Mutating a minibinder against a bacterial DUF488 domain-containing protein

Target sequence: MKTGYFKQIDDNLKMGYVSISMYPSKNKNVLFEFKSLAPNWKLDQMLKAKNITETDFEKEYLVQLNYLNANTIFEEINFLTGGKEPILMTHGNKTSFCHRHILAKWFENELGIEIDEFKIGTVKRSNGYMKKITQKRLFENE

Starting binder sequence: MTAEERLLAIGEDQFERNPAALQALERRFGVRIRPIEDDDDEETRRMLIRGAGKLLALENIKDASPEERREMQAFLHQ

A model of the two together, with the target as the first chain:
Amino acid sequence: MKTGYFKQIDDNLKMGYVSISMYPSKNKNVLFEFKSLAPNWKLDQMLKAKNITETDFEKEYLVQLNYLNANTIFEEINFLTGGKEPILMTHGNKTSFCHRHILAKWFENELGIEIDEFKIGTVKRSNGYMKKITQKRLFENE
Amino acid sequence: MTAEERLLAIGEDQFERNPAALQALERRFGVRIRPIEDDDDEETRRMLIRGAGKLLALENIKDASPEERREMQAFLHQ
């Protein structure tokens, strides 16, 4: 299972794209939506209006996720995509705050698995962001 | 009939005969399956139809026999 964003989709590749966005994807290759993993509408509106912080958003989104059984949801997603690796997709980008990073960290903590970013690889996720993890080749410090 | 052929037959029935029933399943599981479009290729149509069949299979798991559960679980590894 990976996360990604809709702009990464190559229209020639049939993959297990699953939307976890509050907003519909325009990409026809996104066949499935898993709406229980999208933030509730009010939470998104409050963040956009700057009535709450990103930290507040993360706390409330985690409250929403903690009503779910991570193992059950993980199995349901994999069942739905039918042998294609699920890629949980949003309207985000490489650098912006996004709930997909919070969700990925939640799955990693609950299930003891690693969730890479599609087309990027292994990432460190914190506070609703990601940072690519690069292999040390010389004396680079991470 | 293979289990995959059975799922595809069920999924086609859901799209053709019972679109309202498919919508009810989607609401129950918090899932949406994109409608089939005229310009969809065969692989895309198969993925959508299989997804609809699998959604109905998820609804039936609660009352499934151990044999039925094993059959349903086999699709997770395809």

The site on the target comprised a strand (Phe32 to Phe34), neighbouring loops bearing Lys14, Lys28, Leu31 and Lys84, and a helix presenting Glu76, Phe79 and Leu80. The 78-residue binder paired a strand with the target's and laid helices alongside. All structures and binding effects here were computed, not measured. Each mutant was compared with the template, meaning the best binder so far.

The first mutant was D41E/L58F. Binder Asp41 had formed a salt bridge with target Lys14, and Leu58, in the binder's third helix, had packed against target Glu76 and Phe79. Owing to this pair, the predicted complex weakened greatly. No reliable binding arrangement emerged, so the new contacts were unknown and neither mutation could be singled out.

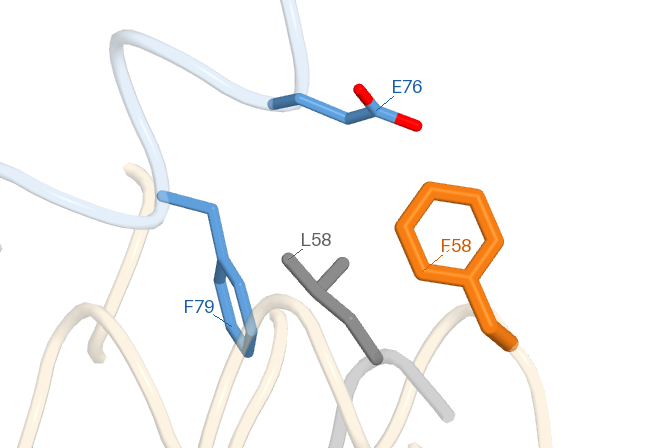
L58F overlaid on the template's pose near target Glu76 and Phe79, with the old side chain gray, the new one orange and target residues blue. Dashes in these pictures mark polar contacts in a single prediction; only those that persist from model to model count as bonds in the text.

D41E was then tried alone, lengthening the binder's loop partner for target Lys14. It was expected to weaken binding severely. The glutamate lost that bridge and only grazed target Lys28, while the binder shifted and its Arg34 let go of target Leu31. The charge was unchanged, so side-chain length probably mattered.

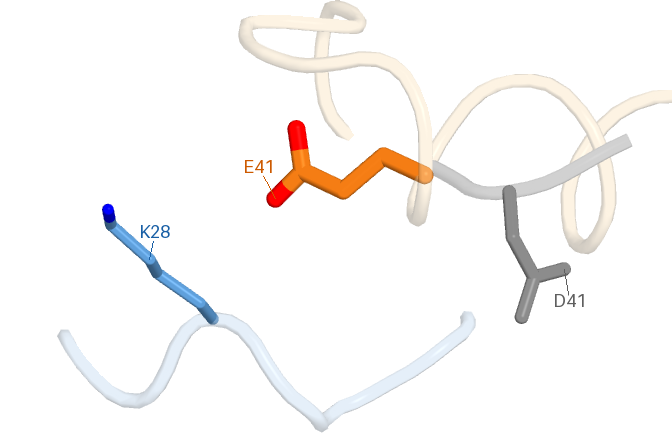
D41E near target Lys28, with the old binder overlaid on the new pose.

In I33H/L48F, the binder's strand residue Ile33 had rested on target Phe32, and its helical Leu48 on target Leu31. Computationally, this mutant bound less favorably than the template. Both contacts survived, and Phe48 also reached target Phe32. A polar histidine or a bulky phenylalanine may have suited this hydrophobic patch poorly.

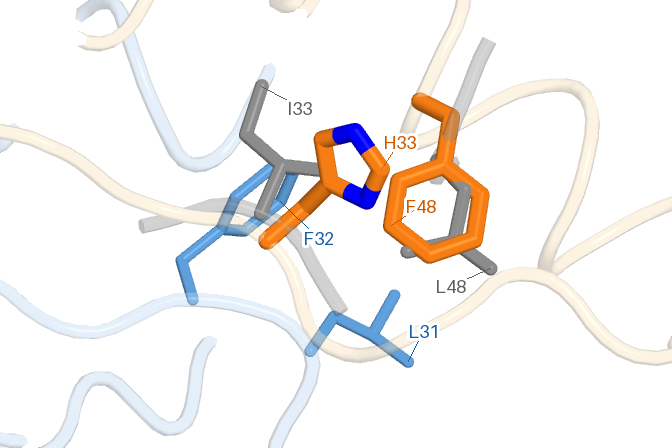
I33H/L48F beside target Leu31 and Phe32.

V31T changed a binder strand residue that had packed against target Phe34 and Leu80. The prediction was weaker binding than the template's. Threonine kept Phe34 and hydrogen-bonded to the backbone of target Glu33, but lost Leu80. The new bond apparently did not repay putting a hydroxyl in greasy surroundings.

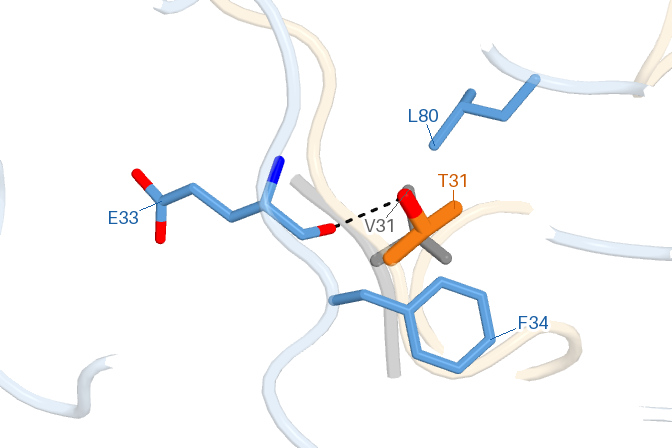
V31T with target Glu33, Phe34 and Leu80.

V31K put a long, charged side chain in place of the same hydrophobic valine. With it, the modelled complex weakened. Lysine touched target Phe34 and formed a salt bridge with target Glu76, which seemingly could not replace valine's compact fit.

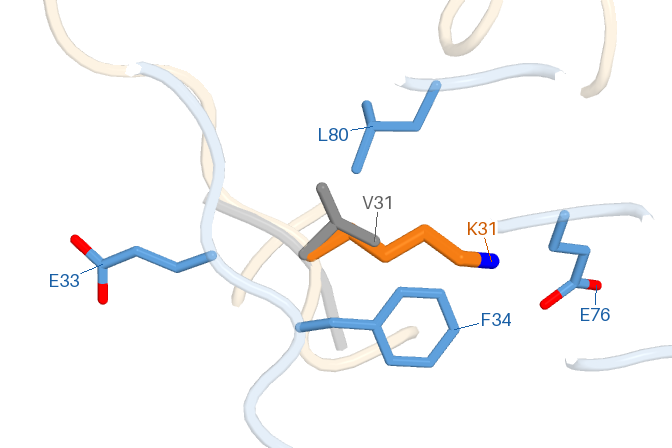
V31K with target Glu33, Phe34, Glu76 and Leu80.

V31L/R32L changed that valine along with binder Arg32, which had paired its backbone with target Glu33, formed a salt bridge to it and lain against target Lys35. The pair was expected to reduce binding. The backbone pairing held, but the bridge disappeared, and the leucine at binder position 31 reached target Phe34 without Leu80. Either change could have been responsible.

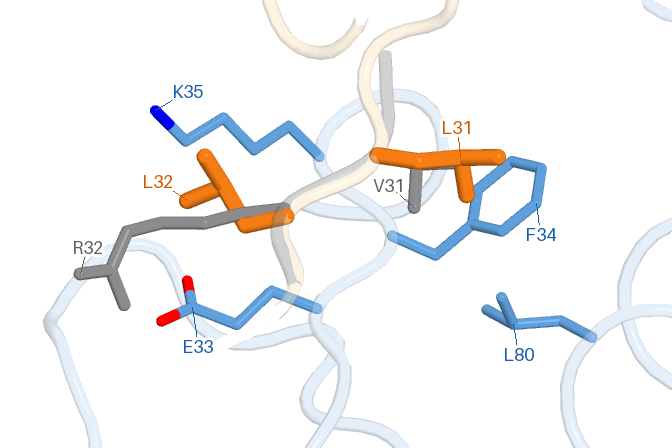
V31L/R32L with target Glu33, Phe34, Lys35 and Leu80.

R32D/E37Q reversed the charge facing target Glu33 and neutralized binder Glu37, a loop residue bridged to target Lys28. In the calculations it compared unfavorably with the template. Asp32 gained a bridge to target Lys35 but sat close to the like-charged Glu33, and Gln37 hardly reached Lys28. Poorer charge matching was a plausible cause.

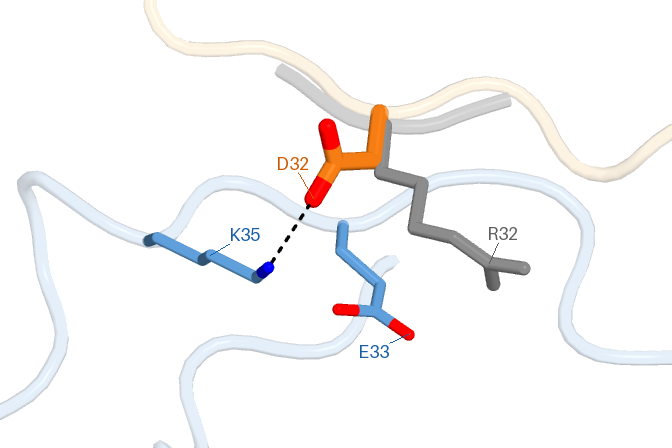
R32D between target Glu33 and Lys35.

V31S shrank the binder side chain lying against target Phe34 and Leu80. This mutant was predicted to bind far more weakly than the template. Serine retained only Phe34. Small, polar and lacking the branching that favors strands, it probably gave up more of valine's useful properties than threonine had.

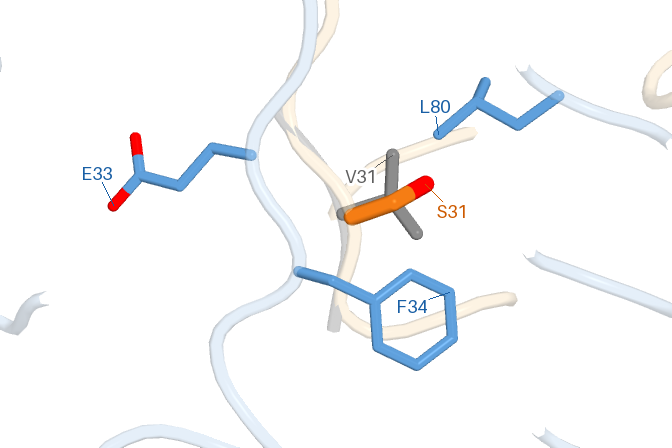
V31S with target Glu33, Phe34 and Leu80.

In R34W/G51I, binder loop residue Arg34 had hydrogen-bonded to the backbones of target Lys28 and Leu31 and packed on the latter, while helical Gly51 had only brushed target Phe32 and Leu80. Together the mutations weakened the computed complex. Trp34 added contacts with target Pro24 and Val30, and Ile51 with target Leu31 and Phe32. However, the bond to Lys28's backbone went, as did binder Asp39's bridge to that lysine, suggesting that the added bulk displaced useful interactions.

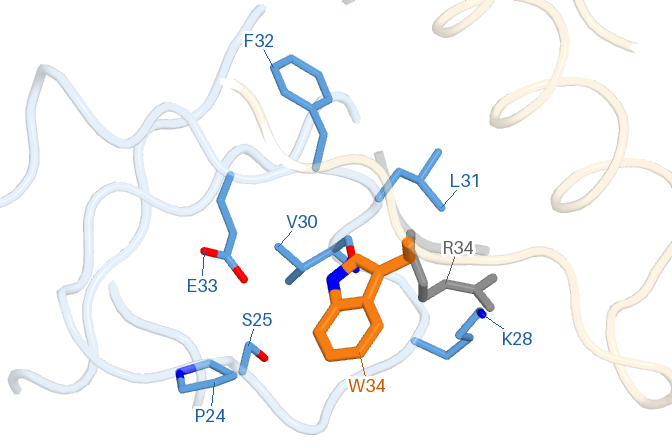
R34W near target Pro24, Lys28, Val30 and Leu31.

H77Y altered a residue in the binder's fourth helix that had made no lasting target contact. It was expected to improve binding, and became the template. Tyrosine packed against target Phe79, and binder Ile33 and Lys54 gained contacts with target Leu80 and Gly82, respectively. The larger ring probably extended the hydrophobic cover over Phe79.

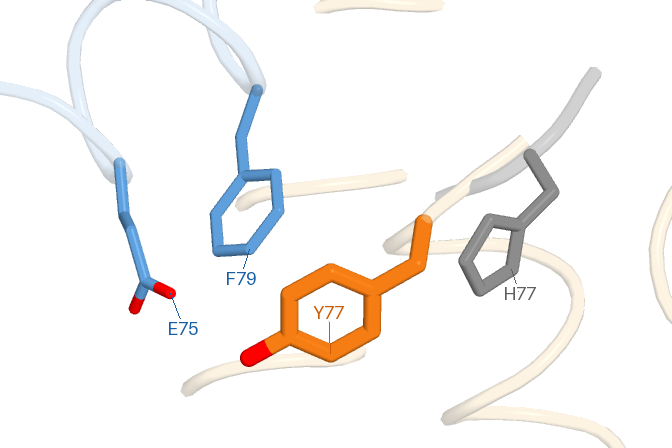
H77Y near target Glu75 and Phe79, with the old binder overlaid on the new pose.

V31S/Q73L, built on H77Y, changed the valine facing target Phe34 and Leu80, plus binder Gln73, which had no stable contact. Computationally, it bound much less well than the template. Ser31 touched only Phe34, and Leu73 found no steady partner. The serine's earlier result made it the likelier cause.

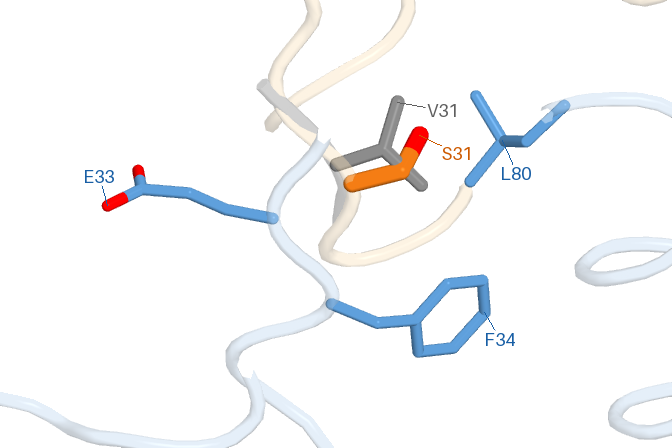
V31S in the double mutant, with target Glu33, Phe34 and Leu80.

K62D/R69K changed residues in the binder's third and fourth helices, neither in steady contact with the target. This mutant was predicted to bind far more strongly, and became the template, retaining H77Y. The new residues also stayed off the interface. Elsewhere, binder Gly30 and Lys54 gained hydrogen bonds to the backbones of target Ser36 and Phe79, respectively, while binder Arg50 and Lys54 lost contacts with target Gly82. The effect was presumably indirect, perhaps through helix positioning or overall charge, and could not be assigned to either mutation.

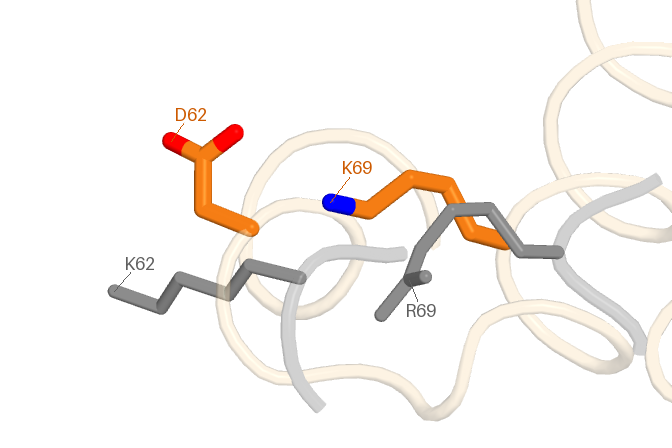
K62D/R69K, with no target residue near enough to draw.

M47E replaced a residue in the binder's third helix that had packed against target Leu31 and Lys84. Owing to it, the modelled complex weakened sharply. Glutamate still touched Leu31 and bridged to Lys84, while binder Glu43 stopped packing on target Lys14. Placing a charge against the leucine likely cost more than the bridge returned.

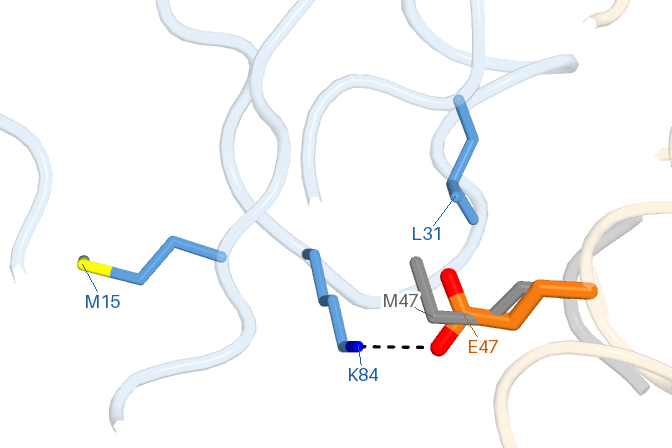
M47E with target Met15, Leu31 and Lys84.

E37L/D39H removed the binder loop acids that had formed salt bridges with target Lys28. It was expected to impair binding greatly. The complex could not be modelled with confidence. Lost charge pairing was a reasonable guess, though the mutations were not separated.

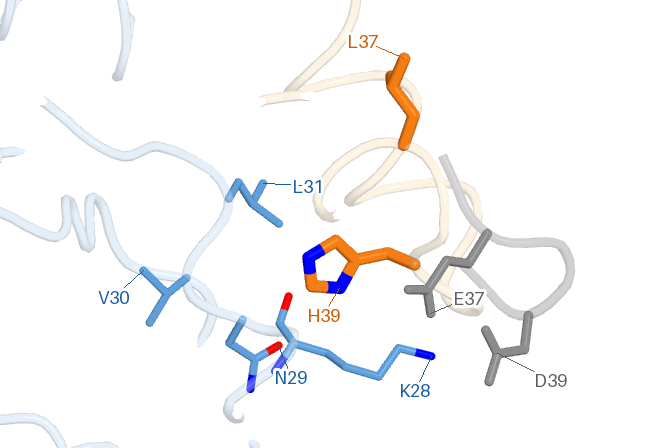
E37L/D39H overlaid on the template's pose near target Lys28, Asn29, Val30 and Leu31.

V31S returned on the current template, where the valine packed only against target Phe34. Its computed binding was far poorer than the template's. Serine touched both Phe34 and Leu80, so losing Leu80 could not be the general explanation at this position. The recently gained bonds to target Ser36 and Phe79 vanished, consistent with valine helping to seat the binder's strand.

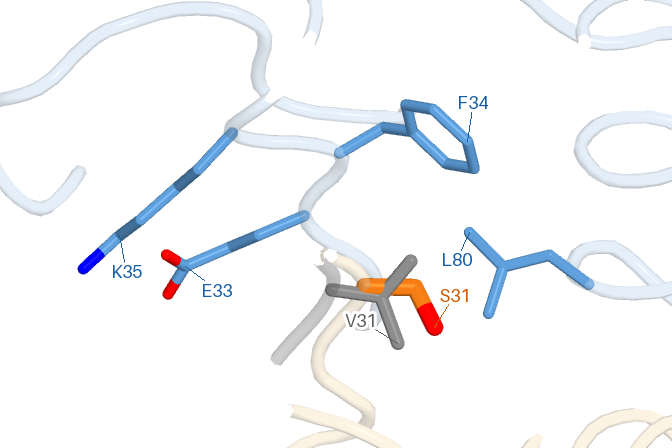
V31S with target Glu33, Phe34, Lys35 and Leu80.

D63K reversed a charge in the binder's third helix, at a position without steady target contact. The mutant was predicted to bind much more weakly than the template. Lysine also stayed clear of the target, but binder Tyr77 lost its packing on target Phe79. Direct contacts did not explain this; an unfavorable charge change may have disturbed the helices.

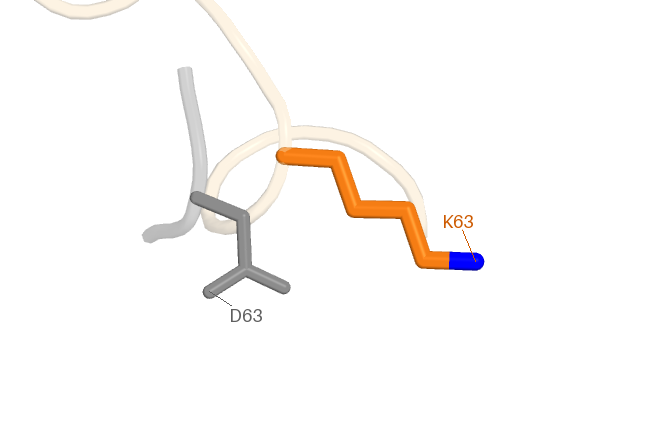
D63K with the old binder overlaid on the new pose and no target residue near enough to draw.

In D39V/L58P, binder Asp39 had bridged to target Lys28 and Leu58 had rested on target Phe79. With these mutations, the predicted complex weakened drastically. No dependable structure resulted. Valine cannot form a salt bridge and proline tends to break helices, so either might have done the damage.

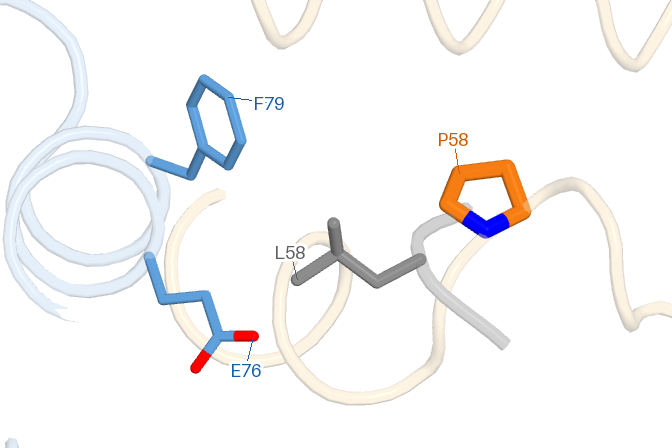
L58P overlaid on the template's pose near target Glu76 and Phe79.

The best design overall was K62D/R69K/H77Y. It had a confidently modelled interface and was predicted to bind far better than the starting binder.

Final binder sequence: MTAEERLLAIGEDQFERNPAALQALERRFGVRIRPIEDDDDEETRRMLIRGAGKLLALENIDDASPEEKREMQAFLYQ

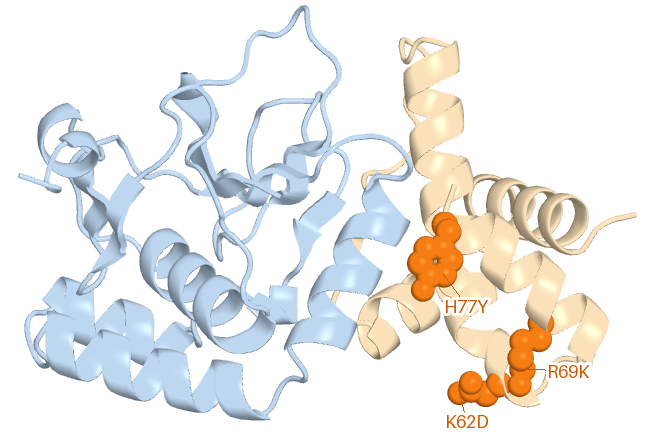
The final complex, with the target pale blue, the binder pale orange and the mutated side chains as orange spheres.

For this target, the predictions favored a binder that paired its backbone with the target from Leu31 to Ser36, using Gly30, Arg32 and Arg34. Binder position 31 did best with compact, hydrophobic valine against target Phe34, and Arg32 complemented target Glu33. Binder Ile33, Met47 and Leu48 covered target Leu31 and Phe32, while Lys54, Leu58, Leu76 and Tyr77 surrounded target Phe79, the tyrosine also hydrogen-bonding to target Glu75.

The target's lysines were matched by binder acids: Glu37 and Asp39 for Lys28, the short Asp41 for Lys14, and Glu43 for Lys84. Away from the interface, the predictions favored binder Asp62 with Lys69, and keeping Asp63. They argued against stripping the loop acids, lengthening Asp41, adding bulk around target Leu31 and Phe32, or trading hydrophobic packing for a new salt bridge.